Scientist: The surface this antibody Fv covers on a Rhizobium toxin is a mostly helical stretch of aromatic and charged residues, plus a patch near the C-terminus.

The target is MSVKSRSCKLLPKARQDLEAIWRYTFETWSLQQANTYYSELIGCFPELAAGTARGRKVSGIKPDYLALACGSHFIIYKGDAQTLTIIRILHRRMNIAAHL

The starting design is VH: EVQLQESGPGLVKPSQSLSLTCTVTGYSFTSDDIWNWLRQLPGNKLEWMGYIIYDGSTLYNPSLKRRISITRDTSKNQFFLQLNSVTTEDTATYYCARRVIKNNKPKQYWGQGTSVTVSS VL: DIQMTQTTSSLSASLGDRVTISCRASQDIIDELNWYQQKPDGTVKLLIYYTSKLLSGVPSRFSGSGSGTDYSLTISNLDQDDIATYFCQQLGGVSRTFGGGTKLEIK

In silico complex, binder last:
Amino acid sequence: MSVKSRSCKLLPKARQDLEAIWRYTFETWSLQQANTYYSELIGCFPELAAGTARGRKVSGIKPDYLALACGSHFIIYKGDAQTLTIIRILHRRMNIAAHL
Amino acid sequence: EVQLQESGPGLVKPSQSLSLTCTVTGYSFTSDDIWNWLRQLPGNKLEWMGYIIYDGSTLYNPSLKRRISITRDTSKNQFFLQLNSVTTEDTATYYCARRVIKNNKPKQYWGQGTSVTVSS
Amino acid sequence: DIQMTQTTSSLSASLGDRVTISCRASQDIIDELNWYQQKPDGTVKLLIYYTSKLLSGVPSRFSGSGSGTDYSLTISNLDQDDIATYFCQQLGGVSRTFGGGTKLEIK
């Protein structure tokens, strides 16, 4: 089976979100949980890039932005035919519009 | 039993650097350890200053980021605080604290604290 | 920067009472909140993490609750050993800010 996969780009704020999530998880739980959860989050990126997972539109944000639930977080992204751009990684209980 | 002890000078002049050592006994350094510095300012104001973790990376309170350095010597079970360009506002009791994982739950050990006065 | 407010700076209560200490965050911290006890001799101890999880060795008469911006620590059946100052700390922002503390006295 041939599936076209887009290139994936993380914006600086999304990289900061990942680091903050890793550090909080390590502080509260453990190194093993921090690494496991980090891997779960980044494992959603290839699925979005290949189109095997798809986010949904969210009211109150830019119409080309989508949100995918991944673990306890939403991955906020946009993309065209060639490039997937990860904009933010926000906790699922946050108001997405307020944190963009 | 894990014990932490802060040590260093109790009096520092303004514009100099404050250097403190935390010595840990009763336990070896592990990858789950988090080694914190905190302080209590006048008026019961607790402030988290920063930490160092297993790979030597640090996280600092942004209010101190340009003046703080936390380092460690794992062979001696010690970690260190350096705070540069101190003022009288840095007068506080300084604590070191260690977070470990024991029986899949966090446990936190604090030193007794050491009083530091910044004065001419 | 996330600010933490403990509006009650001191409380007096009787042995056996139930008290609630409040803590409010300047923004939603998604349950990322710890509670600390500082005894009069200066000794500090983490009691509760992630809003409601008790550390090993903490008596079950301590409990934590809350969500969003509003959190509380409840102490049931107050004991002489509970004379202390109680601090909340947020971990939602990088500054890891503490509240101003609530001093508990037993009358």
């Amino acid at each position: 089976m041939s599936v076209k996969s887009r290139s994936c780009k993380l914006l600086p704020k999304a990289r900061q979100d990942l680091e903050a999530i890793w550090r909080y998880t390590f502080e509260t739980w453990s190194l093993q949980q921090a690494n496991t959860y980090y891997s779960e989050l980044i494992g959603c990126f290839p699925e979005l890039a290949a189109g095997t997972a798809r986010g949904r539109k969210v009211s109150g944000i830019k119409p080309d932005y989508l949100a995918l639930a991944c673990g306890s977080h939403f991955i906020i992204y946009k993309g065209d035919a060639q490039t997937l751009t990860i904009i933010r990684i926000l906790h699922r209980r946050m108001n997405i519009a307020a944190h963009l | 039993e894990v014990q932490l002890q802060e040590s260093g000078p109790g009096l520092v002049k303004p514009s100099q650097s404050l250097s403190l050592t935390c010595t840990v006994t009763g336990y070896s350094f592990t990858s789950d350890d988090i080694w914190n510095w905190l302080r209590q300012l006048p008026g019961n104001k607790l402030e988290w200053m920063g930490y160092i973790i297993y790979d030597g990376s640090t996280l600092y309170n942004p209010s101190l980021k340009r003046r703080i350095s936390i380092t460690r010597d794992t062979s001696k079970n010690q970690f260190f605080l350096q705070l540069n360009s101190v003022t009288t506002e840095d007068t506080a009791t300084y604590y070191c604290a260690r977070r470990v994982i024991k029986n899949n739950k966090p446990k936190q050990y604090w030193g007794q604290g050491t009083s530091v006065t910044v004065s001419s | 920067d996330i600010q933490m407010t403990q509006t009650t700076s001191s409380l007096s209560a009787s042995l056996g009472d139930r008290v609630t200490i409040s803590c409010r965050a300047s923004q939603d911290i998604i349950d990322e909140l710890n509670w600390y006890q500082q005894k009069p001799d200066g000794t500090v101890k983490l009691l509760i993490y992630y809003t409601s999880k008790l550390l090993s060795g903490v008596p079950s008469r301590f409990s934590g609750s809350g969500s969003g911006t509003d959190y509380s620590l409840t102490i049931s059946n107050l004991d002489q050993d509970d004379i202390a100052t109680y601090f909340c700390q947020q971990l939602g922002g990088v500054s890891r800010t503490f509240g101003g503390g609530t001093k508990l006295e037993i009358k």

Colleague: Residues are numbered sequentially along each chain. The structures are modeled, so every effect on binding is a prediction, not a measurement.

Scientist: Sort VH Y51D for me: stronger binder, weaker binder or no change?

Colleague: A much weaker predicted binder. Y51 hydrogen-bonds to target R23 and E27 and lies against E27. The mutant has no reliable docked position, plausibly because aspartate is too short and puts negative charge near E27.

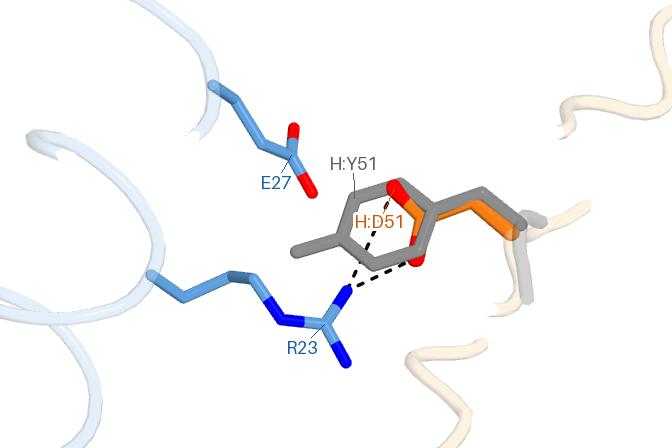
VH Y51D by target R23 and E27, with the old side chain gray, the new one orange and target residues blue. In every panel, a dashed line is a polar contact in that particular model; some don't hold up in repeat predictions, and the text doesn't count them.

Scientist: Does VH Y54F with VL I30A/D31Y make a better binder?

Colleague: No, a worse one, as modeled. F54 still meets target L31. A30 keeps target H91 and M94 but loses R93, and Y31 merely rests against R93 where aspartate forms a salt bridge. That lost charge pair may matter, but the substitutions come together.

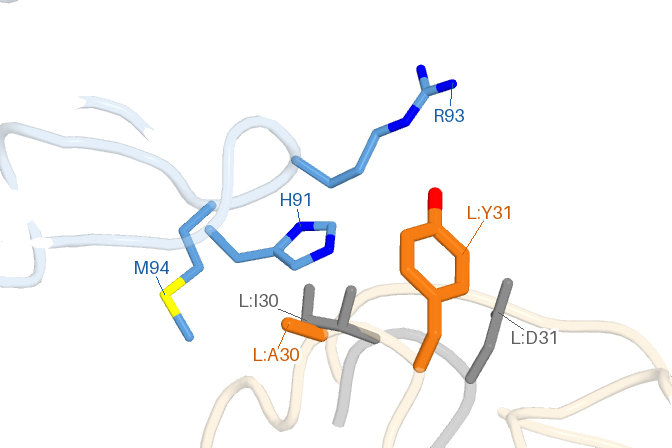
VL I30A/D31Y by target H91, R93 and M94.

Scientist: Hypothetically, would VL L91P make binding worse or better?

Colleague: Worse, by prediction. Leucine sits against target Y24, while proline only grazes Y24 and E27. It probably lacks the reach to cover the aromatic ring.

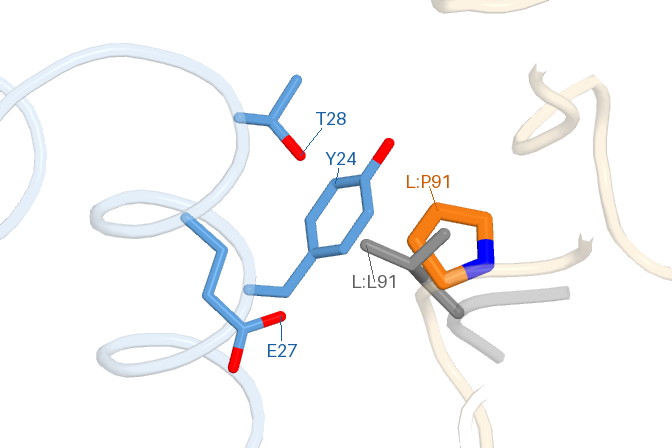
VL L91P by target Y24, E27 and T28.

Scientist: Is VH Y54K stronger, weaker or unchanged?

Colleague: Predicted weaker. Tyrosine covers target L31, but lysine finds no lasting partner, suggesting that this greasy spot prefers a ring to a flexible charge. Other contacts go too: VH I53 with target W22, and VH T58 with R23, along with VL I30 with R93.

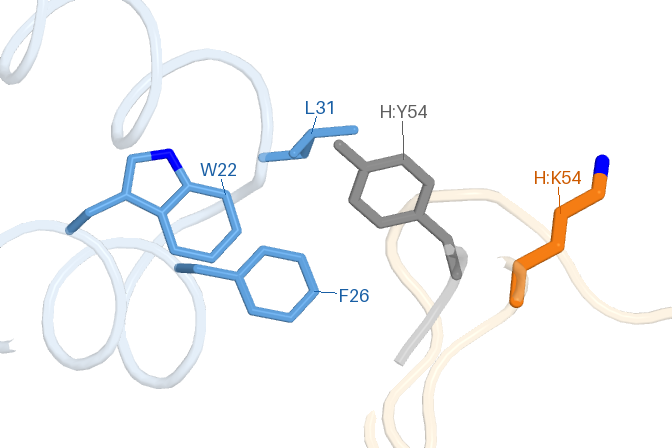
VH Y54K by target W22, F26 and L31.

Scientist: Does VH Y51S/Y54L with VL I30E improve the binder?

Colleague: No, it's predicted to be far worse, with no trustworthy placement. The substitutions replace the tyrosine bonding to target R23 and E27, remove the ring over L31, and put a charge beside H91 and M94. I can't apportion the blame.

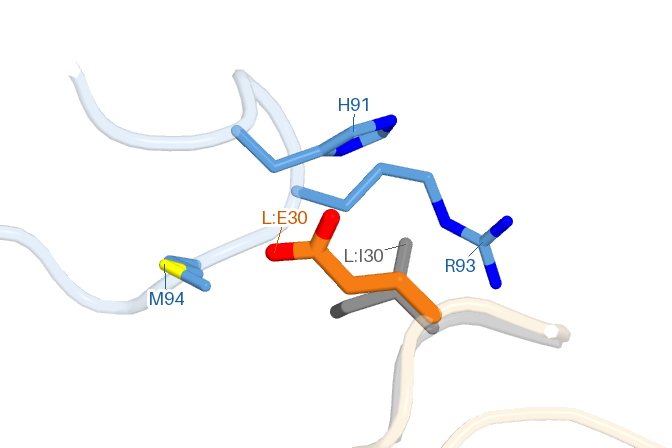
VL I30E laid onto the parent's pose, by target H91, R93 and M94.

Scientist: Would VL Y50A be worse or better?

Colleague: Better in the prediction, and it becomes the parent sequence. Tyrosine lies against target Y24 and W29, whereas alanine just brushes those and T28. Less contact doesn't explain a gain, though the large ring may crowd the target's aromatics.

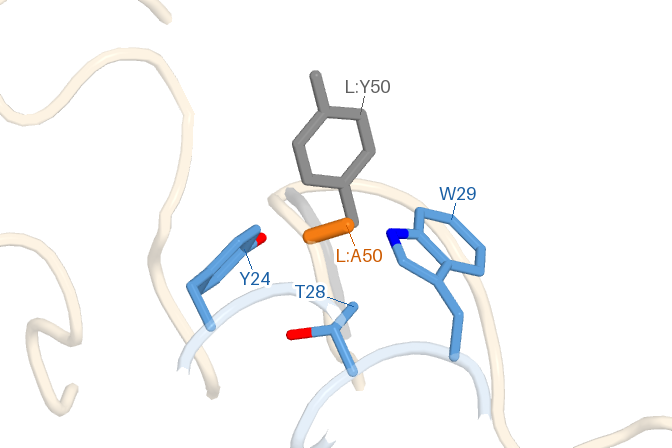
VL Y50A by target Y24, T28 and W29.

Scientist: How would you class VH R99Y with VL E32W/R96T?

Colleague: A much weaker predicted binder, with no convincing docking. In the parent sequence, R99 hydrogen-bonds to the backbone of target F26 and E27, E32 touches Y24, and R96 forms a salt bridge with E27. Losing both arginines could leave that glutamate poorly matched.

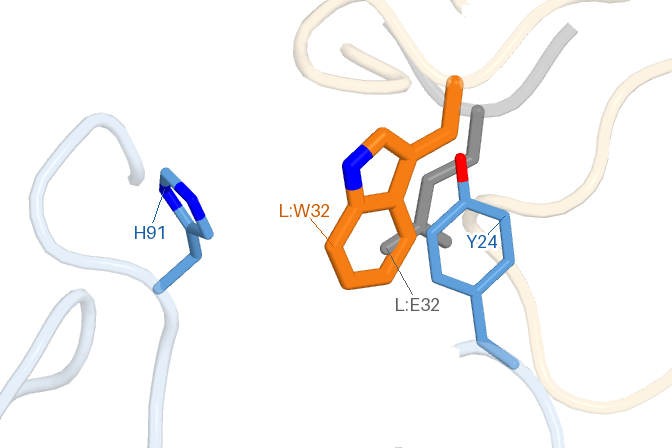
VL E32W laid onto the parent's pose, by target Y24 and H91.

Scientist: Does VH R99Y alone make a better binder?

Colleague: No, a far worse one, as computed. The backbone hydrogen bonds vanish and tyrosine makes no consistent contact. VH I101 newly reaches target T28 and W29 without making up the loss. Arginine's long reach and hydrogen donors probably suit the carbonyls near this helix end.

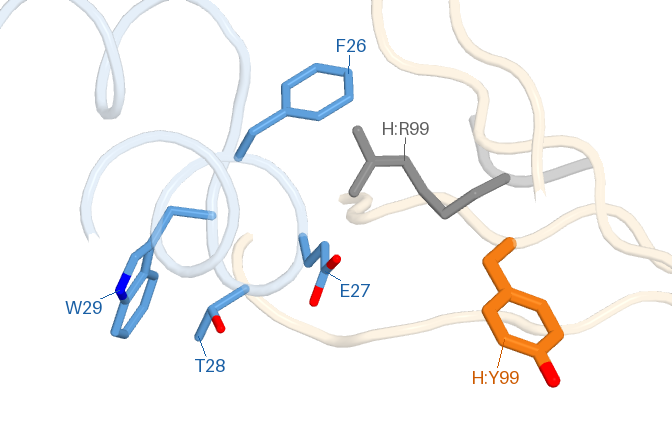
VH R99Y by target F26, E27, T28 and W29.

Scientist: Would VL I30V hurt or help?

Colleague: Neither, by prediction, so the parent sequence stays. Valine loses target R93 but keeps H91 and M94. A slightly smaller branched hydrophobe seems sufficient.

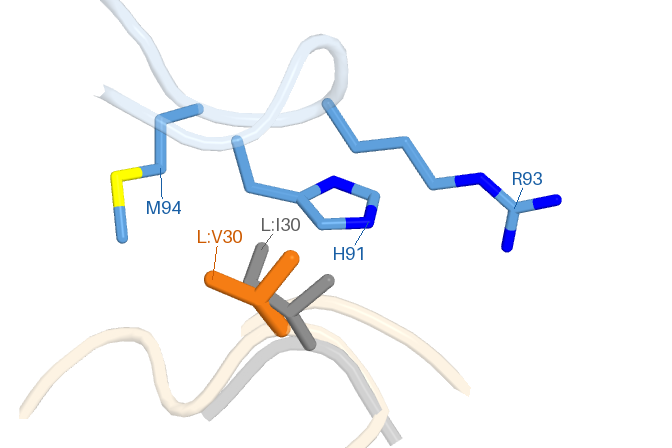
VL I30V by target H91, R93 and M94.

Scientist: Stronger, weaker or no change for VH I53L with VL I30V/Y49K?

Colleague: Predicted stronger, and all three enter the parent sequence. L53 keeps target W22 and F26, and V30 here reaches H91, R93 and M94. At framework position 49, tyrosine touches only target T28, while lysine also hydrogen-bonds to its backbone and lies along W29. VH I101 gains W29 too, although VH D32 and R99 lose their bonds to the backbone of target L31 and F26, respectively. The lysine is a plausible contributor, but isn't isolated.

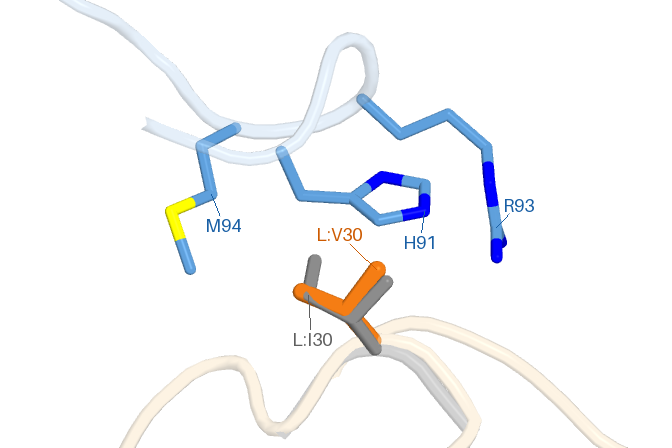
VL I30V by target H91, R93 and M94.

Scientist: Is VH S57F with VL E32D/K53R an improvement?

Colleague: No, it's modeled as far worse and has no dependable placement. In the parent sequence, S57 skims target R23, E32 meets Y24 and K53 meets W29. Phenylalanine might crowd R23, or the seemingly mild VL substitutions might spoil the fit. The contacts can't tell us.

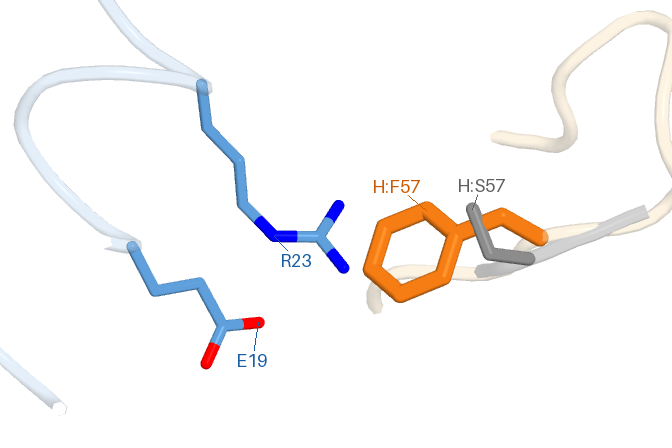
VH S57F laid onto the parent's pose, by target E19 and R23.

Scientist: Suppose we take VH P106I. Worse or better?

Colleague: Better, as predicted, and it joins the parent sequence. Proline has no persistent contact, whereas isoleucine nestles against target T28 and W29, and VH I101 gives up W29. The backbone bonds from VH D32 to target L31 and VH R99 to target F26 return. Added hydrophobic cover may help, as may a better-seated CDR-H3.

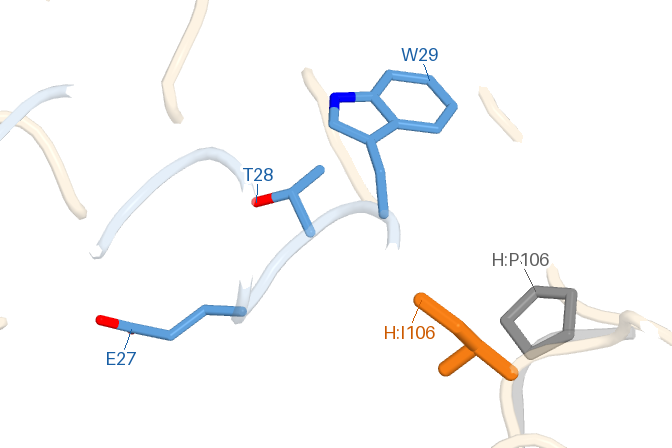
VH P106I by target E27, T28 and W29.

Scientist: Where does VL V30Q fall: stronger, weaker or unchanged?

Colleague: Predicted much weaker. Glutamine keeps target H91 and M94 but loses R93, and VL K49 slips off target W29. Losing R93 was harmless earlier, so the contacts don't explain so large a drop. Perhaps a polar amide fits this partly nonpolar patch badly.

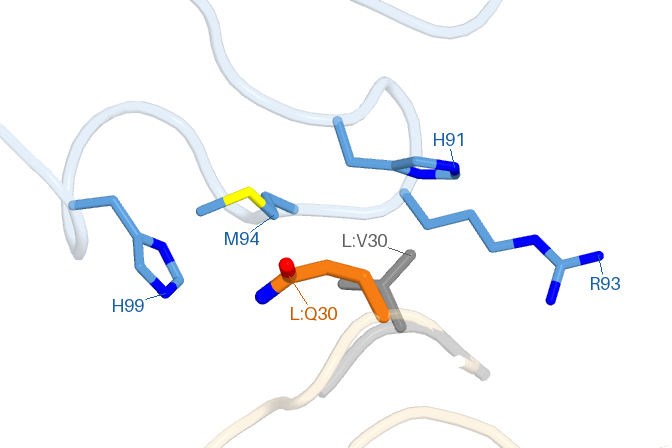
VL V30Q by target H91, R93, M94 and H99.

Scientist: Does VH I106L make it a better binder?

Colleague: No, predicted binding is about the same, and we keep isoleucine. Leucine holds target T28 but lets go of W29, which suggests that reaching W29 from here is optional.

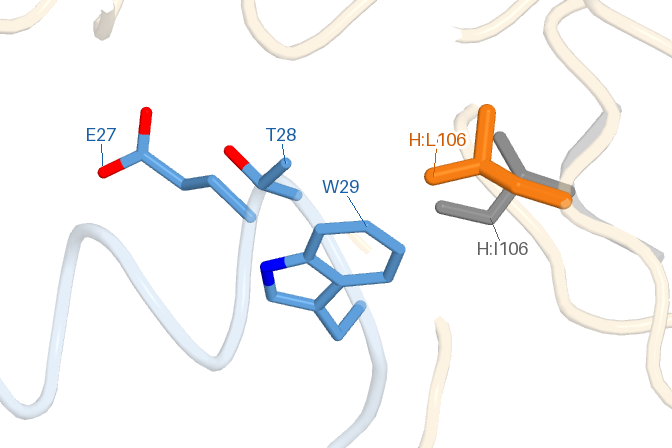
VH I106L by target E27, T28 and W29.

Scientist: Would VH Y51N with VL D28P/D31R be worse or better?

Colleague: Far worse, by prediction, with no credible docked arrangement. Y51's bonds to target R23 and E27 are at stake again. D28 only grazes target R93, but D31 pairs with it, and arginine there would face a like charge. Either that or the missing tyrosine could be responsible.

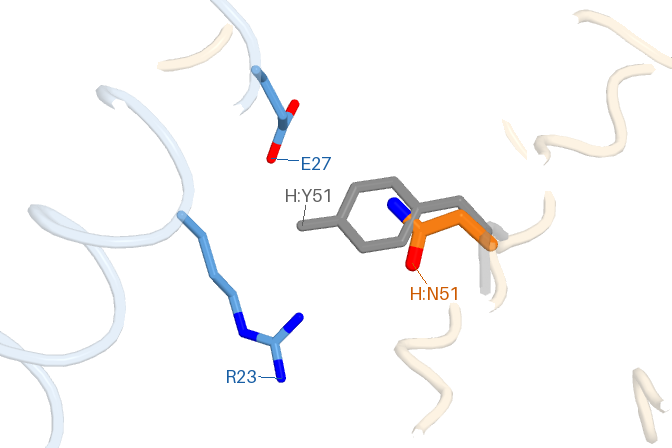
VH Y51N laid onto the parent's pose, by target R23 and E27.

Scientist: How would you sort the reversion VH L53I?

Colleague: No real predicted change, so leucine stays. Both isomers lie against target W22 and F26, though VH Y54 loses F26 in the mutant. With VL I30V also neutral alone, this points indirectly to VL Y49K for the earlier joint gain.

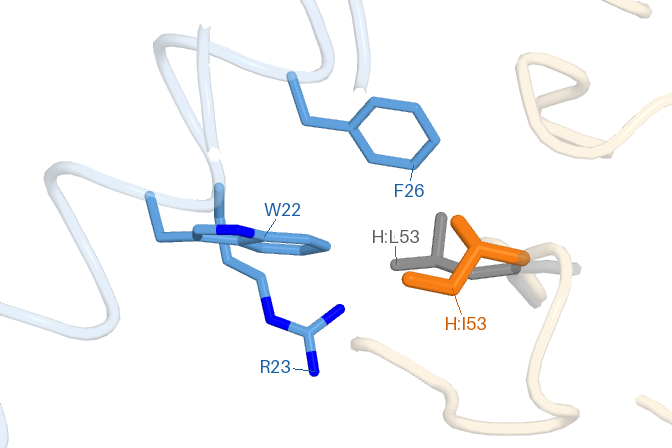
VH L53I by target W22, R23 and F26.

Scientist: Does VH Y51G give a better binder?

Colleague: No, a far worse one in the model, which can't place it reliably. Glycine has no side chain to bond with target R23 and E27. Since a neutral replacement also does badly, losing the tyrosine probably matters even without aspartate's charge.

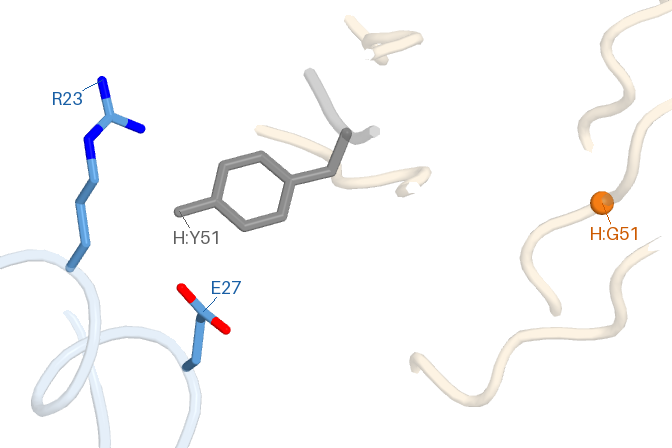
VH Y51G laid onto the parent's pose, by target R23 and E27.

Scientist: Which design comes out best overall?

Colleague: The one with VH I53L/P106I and VL I30V/Y49K/Y50A. It is predicted to bind far better than the start, with a confidently modeled interface.

Its sequence is VH: EVQLQESGPGLVKPSQSLSLTCTVTGYSFTSDDIWNWLRQLPGNKLEWMGYILYDGSTLYNPSLKRRISITRDTSKNQFFLQLNSVTTEDTATYYCARRVIKNNKIKQYWGQGTSVTVSS VL: DIQMTQTTSSLSASLGDRVTISCRASQDIVDELNWYQQKPDGTVKLLIKATSKLLSGVPSRFSGSGSGTDYSLTISNLDQDDIATYFCQQLGGVSRTFGGGTKLEIK

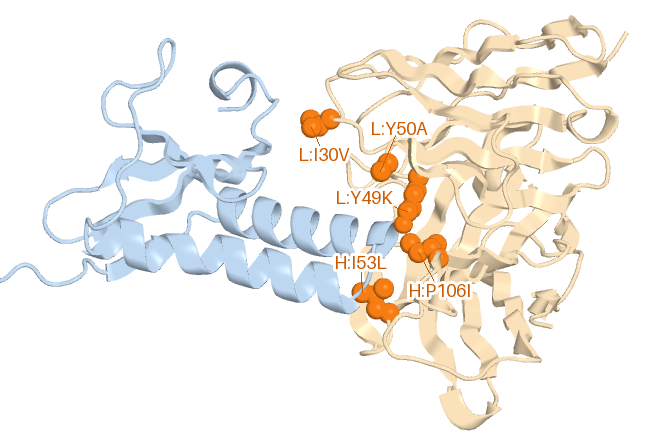
The whole final complex, with the target pale blue, the binder pale orange and side chains that differ from the start as orange spheres.

Scientist: So what does this target want from a binder?

Colleague: The predictions favor a polar core around target E27: tyrosine at VH 51, also bonding to R23, and arginine at VH 99 for the helix backbone. The best design also keeps the salt bridges from VL R96 to target E27 and VL D31 to target R93, though neither is changed alone.

Around that core, they favor leucine or isoleucine at VH 53 for target W22 and F26 and at VH 106 for T28, an aromatic at VH 54 for L31, leucine at VL 91 for Y24, and valine or isoleucine at VL 30 for H91 and M94. Beside target W29, they favor a small residue at VL 50 and probably lysine at VL 49.

They argue against replacing VH Y51 or R99, or putting lysine at VH 54, glutamine at VL 30 or proline at VL 91. And as VL 50 suggests, a bulkier side chain with more contact isn't always preferred.